# Tuning a Minibinder Against a VapC Toxin

The target was a VapC family toxin from a type II toxin-antitoxin system of Acidimicrobiia: MLYLDTSAFLKLIVDEAHSPDLRRALSGLTPWSSVLLDVEAHRAGRRLGLDAWDVAEALDAVSLISPSESTFATARTLGPDTLRTLDALHLATALELGADLEAVVAYDRRLAQGCDETDIAVVTPGRTERWWRS

The starting design was a 92-residue minibinder: GKEVSEEEKERAKELKEELIKAVDSGYGLDPQHVISKFYRDTARILFDDKEEAEELASKIFEKLPIPKDLPLTSEEVKEIIESFDYEEFLNQ

Computed backbone of the complex, before any changes:
């Protein structure tokens, strides 16, 4: 299973660098995320002038997990102290997939670094491997 | 009301089965999102036009027996999805 944060999700609804690579990587798959994505995506969509129905349609293609109390507890201490709160919540939610998690899709350097430092596999369709280390 | 083609009936049945299977996966899918996906995807199956689909989705939502007090349980979601009759709803 592949887990998306907001930055990766937005490439599915706004044509950006690497959007075709991401769509190809997700072809035939249902991506996963947190209900946090629902809030983040609608707020980003408003800033971008997107129709709420179109944002909802894109979100409907994603399986959204509701963080549990243990997810929040994990997020309190997950990763380096520079990991942002919302990124920590996303990674803690991704860990709920257990062994079925293949990778987190990350286009944000800070998120990719957080994954690397917590031994969570990272993929960035269209970018070179370990691009966040340079 | 709108007549539902046999193709639309089959796609709607597949949607129900897919959503129930996803809930049964045990990964902690958000019950409210599953319900929202159900009524929006149902509307998209029945109408290609965005405005008509959006209007139908709202009408489906109003008819679903969703408890007013959250949280909605996974079992309640499956019961709601399984019990919804597209043809009965559209004939009103």

The site had two parts. On one side, the target's strand residues Met1, Trp32, Ser63 and Leu64, with nearby Ser66, Leu97 and Asp100, met a binder loop. On the other, its Trp53 sat among acidic Asp51, Asp54, Glu57 and Asp60, facing the binder's second and third helices.

Nothing was measured in a lab: every structure and every outcome came from computer prediction. Each mutant was built on the best design so far, and mutations always refer to the binder.

## 1. Tyr27Ile

We began in the binder's loop, where Tyr27 rested against the target's Met1, Trp32, Leu97 and Asp100 and hydrogen-bonded to Asp100. With Tyr27Ile, predicted affinity decreased relative to the starting design. Isoleucine touched Trp32, Ile65 and Leu97 but let go of Met1 and Asp100, probably because it lacked both the reach and the hydroxyl.

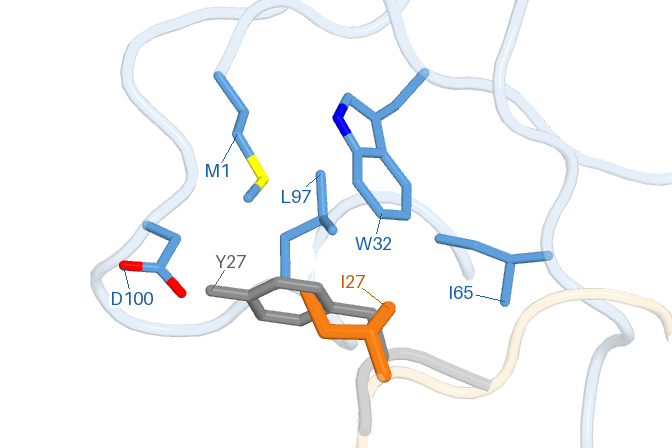
Tyr27Ile near target Met1, Trp32, Ile65, Leu97 and Asp100, with the old side chain gray, the new one orange and target residues blue. These views use one predicted model apiece and draw its polar contacts as dashes; the text counts only contacts that most of the models share.

## 2. Tyr27Trp

Next, the same tyrosine gave way to a larger aromatic. The way I read the prediction, Tyr27Trp was a loss for binding. Tryptophan kept all the packing partners but not the hydrogen bond to the target's Asp100, suggesting that the hydroxyl mattered as well as the ring.

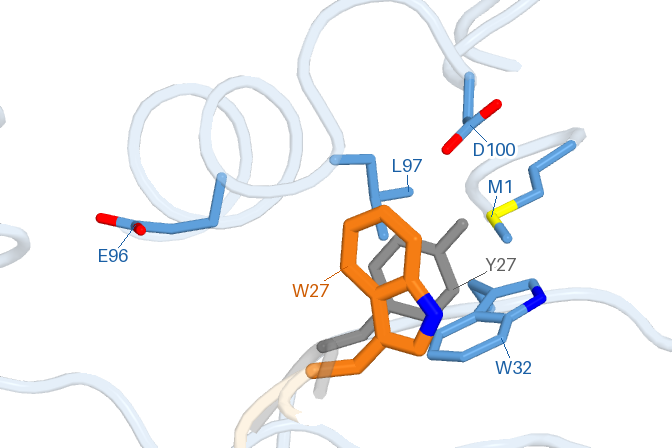
Tyr27Trp beside target Met1, Trp32, Leu97 and Asp100.

## 3. Tyr27Gly

This mutant removed that side chain altogether. One would expect Tyr27Gly, compared with the best design so far, to bind far more weakly. No reliable bound arrangement emerged. Presumably the tyrosine anchored the loop, and glycine both emptied its place and loosened the backbone.

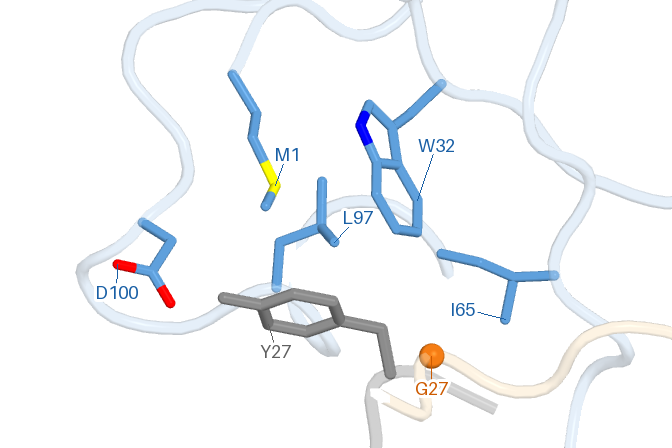
Tyr27Gly laid onto the earlier design's pose, near target Met1, Trp32, Leu97 and Asp100.

## 4. Arg44Gln

Over in the binder's second helix, Arg44 lay against the target's Trp53 and Glu57 and formed a salt bridge with Asp60. Arg44Gln was predicted to bind much less avidly than the best design so far. Glutamine preserved the packing but lost the salt bridge, so positive charge seemed important on this acidic surface.

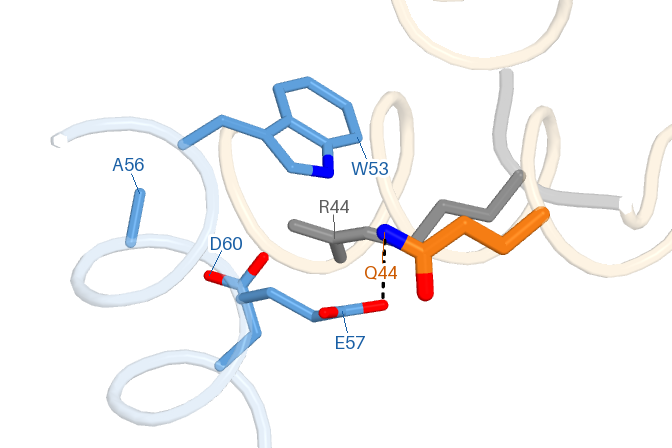
Arg44Gln with target Trp53, Glu57 and Asp60.

## 5. Lys50His

In the binder's third helix, Lys50 formed salt bridges with the target's Asp51 and Asp54 and leaned on Trp53. When Lys50His was introduced, modelled binding weakened. Histidine touched and hydrogen-bonded to Trp53, but the salt bridges vanished. A shorter, mostly neutral side chain was probably a poor partner for the aspartates.

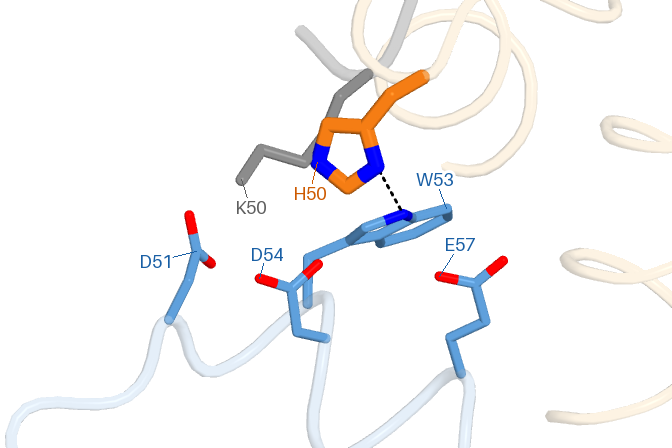
Lys50His among target Asp51, Trp53 and Asp54.

## 6. Leu29Phe/Asp41His/Ala53Ile/Glu54Met

On the binder, Leu29 packed against the target's Trp32 and Ser63, Asp41 sat near the like-charged Asp60, Ala53 grazed Trp53, and Glu54 rested on it. Judged against the best design so far, replacing them together diminished predicted binding.

His41 touched Asp60, and Ile53 and Met54 touched Trp53, but Phe29 left its old partners and only brushed the target's Leu64 and Ser66. That lost loop packing may have outweighed any gains, though no mutation was tested alone.

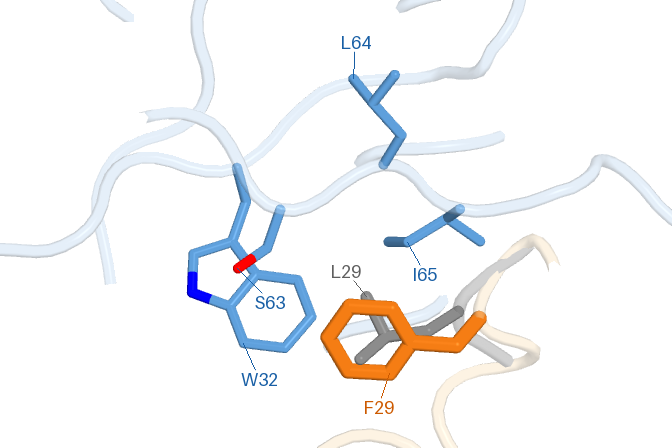
Leu29Phe near target Trp32, Ser63 and Leu64.

## 7. Arg44Tyr

We returned to Arg44, with its packing on the target's Trp53 and Glu57 and its salt bridge to Asp60. With Arg44Tyr, computed affinity fell. Tyrosine hydrogen-bonded to Trp53 and touched Glu57. It fared less badly than glutamine, but the two shared a likely problem: neither carried a positive charge.

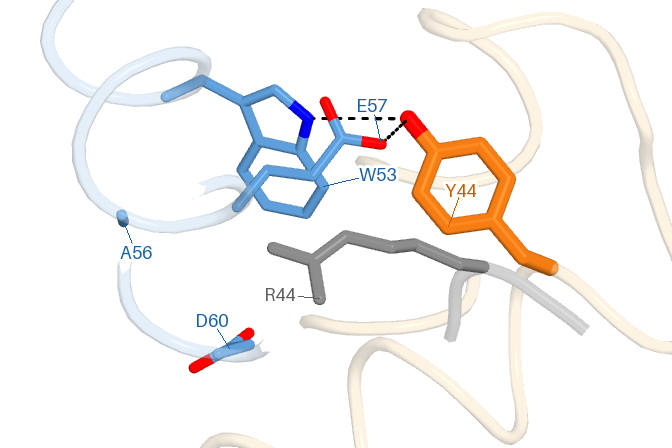
Arg44Tyr beside target Trp53, Glu57 and Asp60.

## 8. Tyr27Trp/Arg40Asn/Lys50Gln/Glu54Gly

This mutant changed the loop tyrosine, Lys50 with its salt bridges, Glu54 on the target's Trp53, and Arg40, which packed on Trp53 and Ala56 and paired with Asp60. As I see it, the combination was a heavy loss for predicted binding. No dependable complex emerged. Tyr27Trp had already hurt alone, and removing two positive charges plausibly compounded the damage.

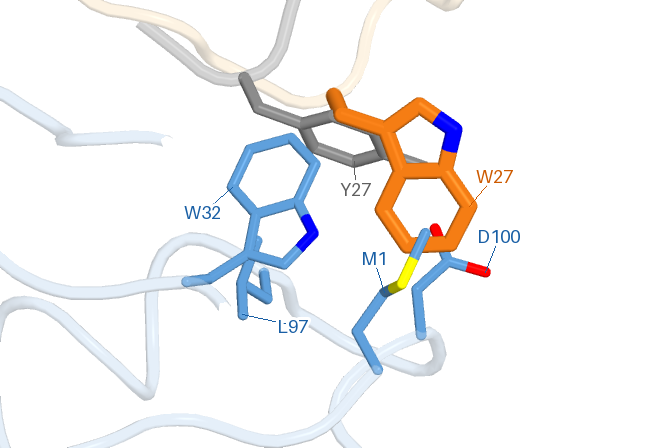
Tyr27Trp with target Met1, Trp32, Leu97 and Asp100.

## 9. Asp41Arg

Here only the binder's Asp41 changed, the residue sitting close to the target's Asp60. One would expect Asp41Arg to bind more tightly than the best design so far. Arginine hydrogen-bonded to the backbone of Asp60, and the binder's Lys37 gained a backbone bond to Val62, although its His33 and Arg44 gave up some contacts. Relief of charge repulsion was the likely benefit. This mutation was carried forward.

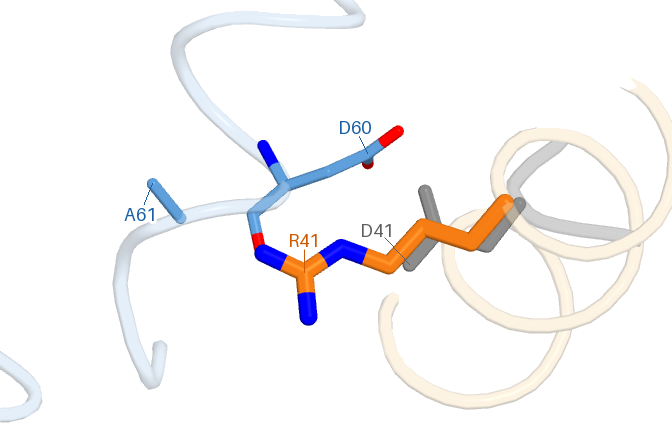
Asp41Arg beside target Asp60 and Ala61.

## 10. Arg41Phe

The new Arg41, bonded to the backbone of the target's Asp60, was then exchanged for an aromatic. Arg41Phe was predicted to bind less avidly than the best design so far. Phenylalanine touched Asp60 without a hydrogen bond, and the binder's Lys37 lost its bond to Val62. Apparently a cation offered something beyond simply removing the acid.

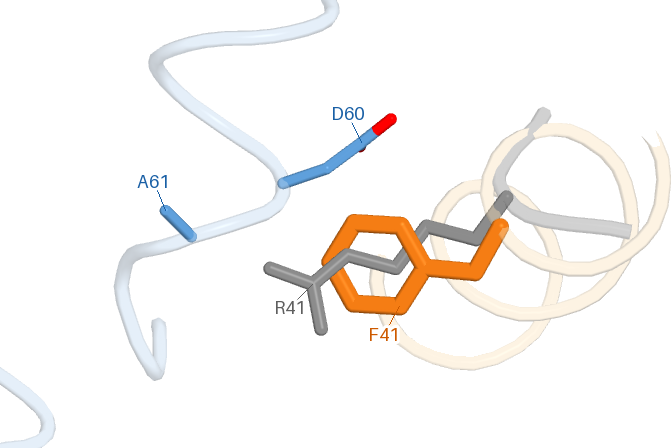
Arg41Phe beside target Asp60 and Ala61.

## 11. Ser25Val/Asp30Phe/His33Leu/Lys50Thr

The binder's Ser25 just brushed the target's Trp32, while Asp30 touched Val35 and Ser66 and bonded backbone to backbone with Leu64. His33 touched Leu64 and bonded to the backbone of Leu59, and Lys50 held Asp51 and Asp54.

When all were replaced, predicted binding weakened sharply, and the binder had no trustworthy placement. Losing Lys50's charge probably contributed, but the mutations' separate effects remained unknown.

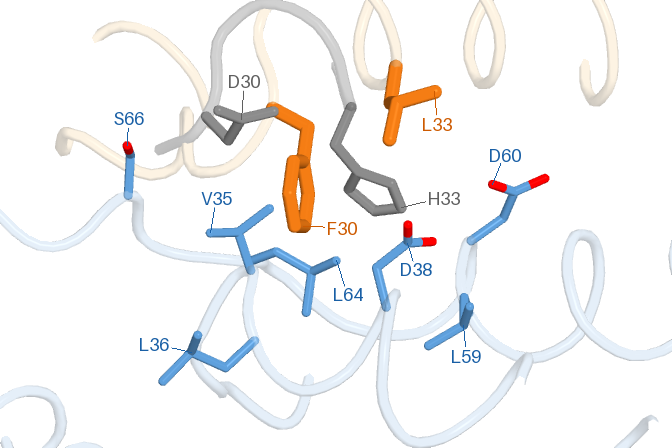
Asp30Phe and His33Leu laid onto the earlier design's pose, near target Val35, Leu59, Leu64 and Ser66.

## 12. Arg40Asp

The binder's Arg40 lay across the target's Trp53, Ala56 and Asp60, forming a salt bridge with the last. Judged against the best design so far, Arg40Asp greatly diminished computed binding. No convincing complex was found. The mutation probably turned attraction into repulsion while removing the long chain that reached Trp53.

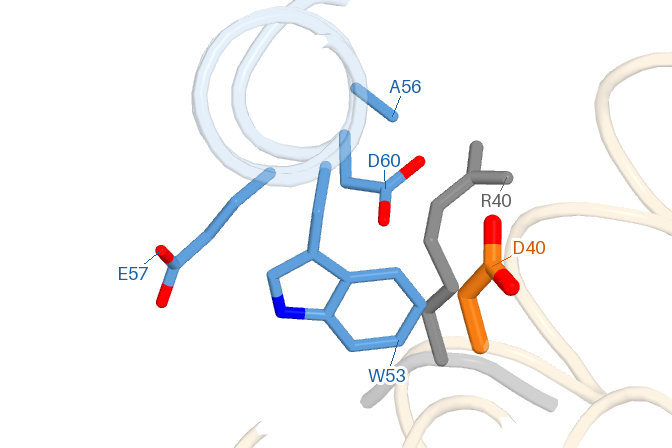
Arg40Asp among target Trp53, Ala56, Glu57 and Asp60.

## 13. Ala57Ser

Ala57, in the binder's third helix, packed against the target's Trp53. With Ala57Ser, predicted affinity increased relative to the best design so far. Serine kept that contact and made no new hydrogen bond to the target. Elsewhere, the binder's Glu54 came near the like-charged Asp51, and His33 lost its bond to Leu59. These contacts did not explain the gain, but Ser57 was carried forward.

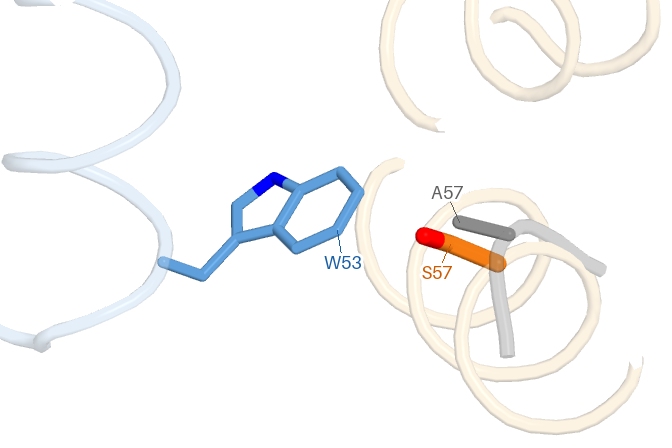
Ala57Ser against target Trp53.

## 14. Leu29Phe/Arg40His/Arg44Pro/Lys50Thr

This mutant replaced Leu29, on the target's Trp32 and Ser63, along with Arg40, Arg44 and Lys50. Those residues paired with Asp60, with Glu57 by this stage, and with Asp51 and Asp54, respectively. To my eye, the prediction showed a major loss for binding. No credible pose remained. Stripping out so much positive charge was a likely cause, and proline may also have disrupted the helix.

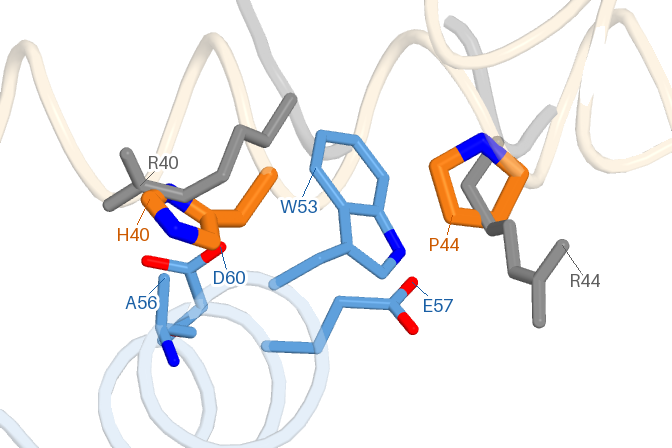
Arg40His and Arg44Pro laid onto the earlier design's pose, near target Trp53, Glu57 and Asp60.

## 15. Lys37His

In the binder's second helix, Lys37 touched the target's Asp60 and hydrogen-bonded to the backbones of Asp60 and Val62. One would expect Lys37His to bind more weakly than the best design so far. Histidine retained the Asp60 contacts but missed Val62, and the binder's Arg41 lost its backbone bond. Lysine's reach and charge probably suited these backbone carbonyls better.

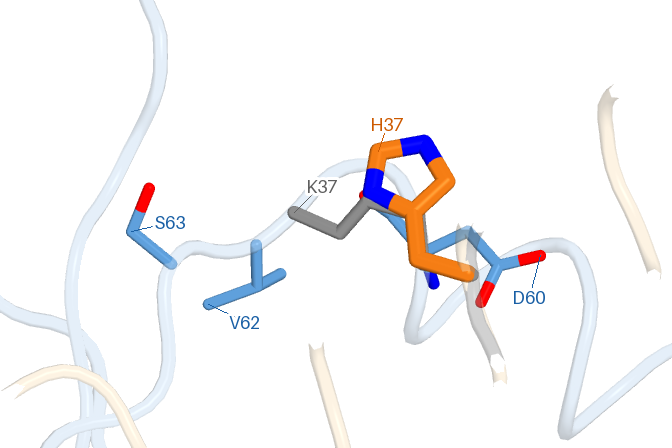
Lys37His near target Asp60, Val62 and Ser63.

## 16. Arg41Lys/Glu54Lys/Leu64His/Leu72Pro

The binder's Arg41 bonded to the backbone of the target's Asp60, and Glu54 lay on Trp53, close to Asp51. The binder's own Leu64 and Leu72, both in loops, had no lasting target contact. This mutant was predicted to bind more avidly than the best design so far.

Lys41 touched Asp60 without the hydrogen bond, Lys54 stayed on Trp53 and formed a salt bridge with Asp51, and His64 and Pro72 remained out of steady contact. Turning repulsion into attraction at position 54 was a tempting explanation, but no mutant isolated it. All four mutations were carried forward.

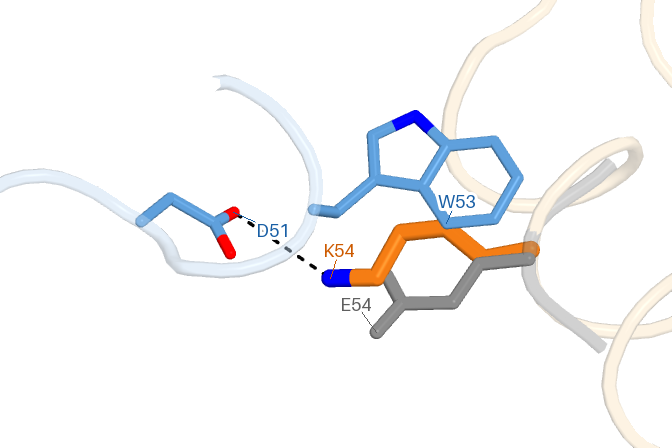
Glu54Lys with target Asp51 and Trp53.

## 17. Leu29Lys

Back in the binder's loop, Leu29 still packed against the target's Trp32 and Ser63. When Leu29Lys was introduced, modelled binding weakened. Lysine kept Trp32 but lost Ser63, and the binder's Lys37 lost its bond to Val62. This spot seemed to prefer a compact hydrophobic group, with no acidic partner to reward a charge.

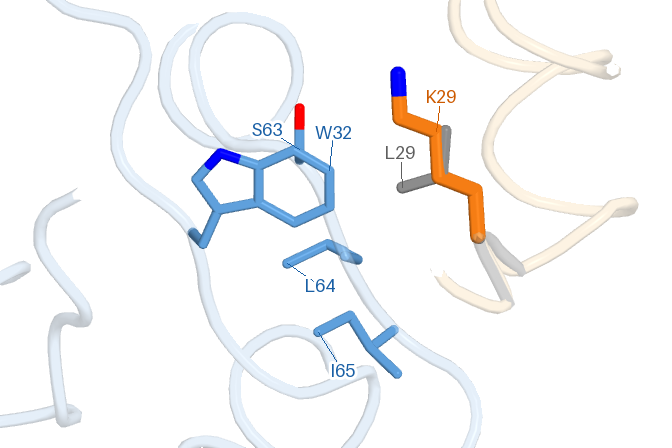
Leu29Lys near target Trp32, Ser63 and Leu64.

## 18. Lys37His

Lys37, still bonded to the target's backbone at Asp60 and Val62, was changed again in the updated design. Judged against the best design so far, Lys37His diminished predicted binding. Histidine again kept Asp60 and missed Val62, while the binder's Lys41 slipped off Asp60. The repetition supported a need for lysine's reach and charge.

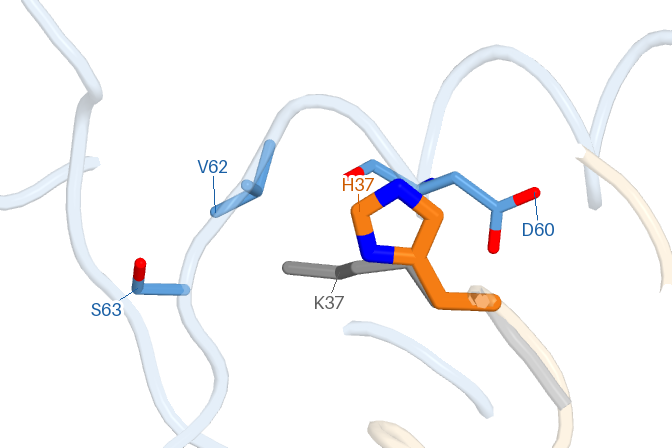
Lys37His with target Asp60, Val62 and Ser63.

## What this target wants

The best design overall was mutant 16, which differed from the start by Asp41Lys/Glu54Lys/Ala57Ser/Leu64His/Leu72Pro. It had a confidently modelled interface and was predicted to bind far better than the starting design.

Its sequence was: GKEVSEEEKERAKELKEELIKAVDSGYGLDPQHVISKFYRKTARILFDDKEEAKELSSKIFEKHPIPKDLPPTSEEVKEIIESFDYEEFLNQ

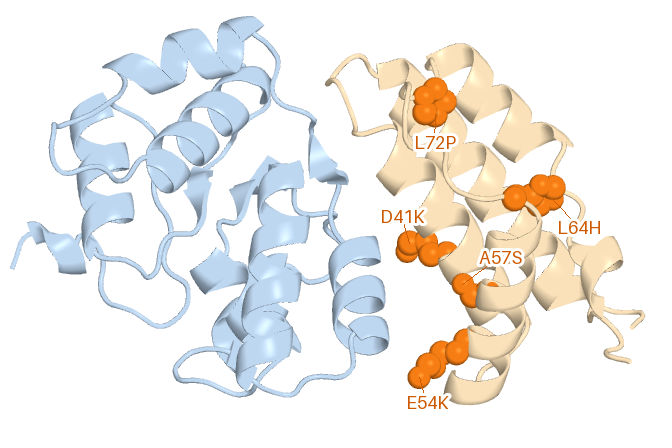
The final complex, with the target pale blue, the binder pale orange and side chains that differ from the start as orange spheres.

In the binder's loop, the predictions favored tyrosine at 27, with its ring on the target's Met1, Trp32 and Leu97 and its hydroxyl available to Asp100. They preferred leucine to lysine at 29. Alongside, the binder's Gly28 and Asp30 made backbone hydrogen bonds to the target's Ser66 and Leu64.

On the helices, the predictions favored long, positively charged side chains: Lys37, Arg40 and Arg or Lys at 41 around the target's Asp60, Arg44 by Glu57, and Lys50 by Asp51 and Asp54. The binder's Lys54 fitted that pattern, though it arrived with other mutations. The target's Trp53 was covered by the binder's Arg40, Lys50, Lys54 and a small residue at 57, where serine did better than alanine.

The predictions argued against placing acids near the target's Asp60, trading the helical cations for neutral side chains, or giving up either the ring or the hydroxyl of the binder's Tyr27.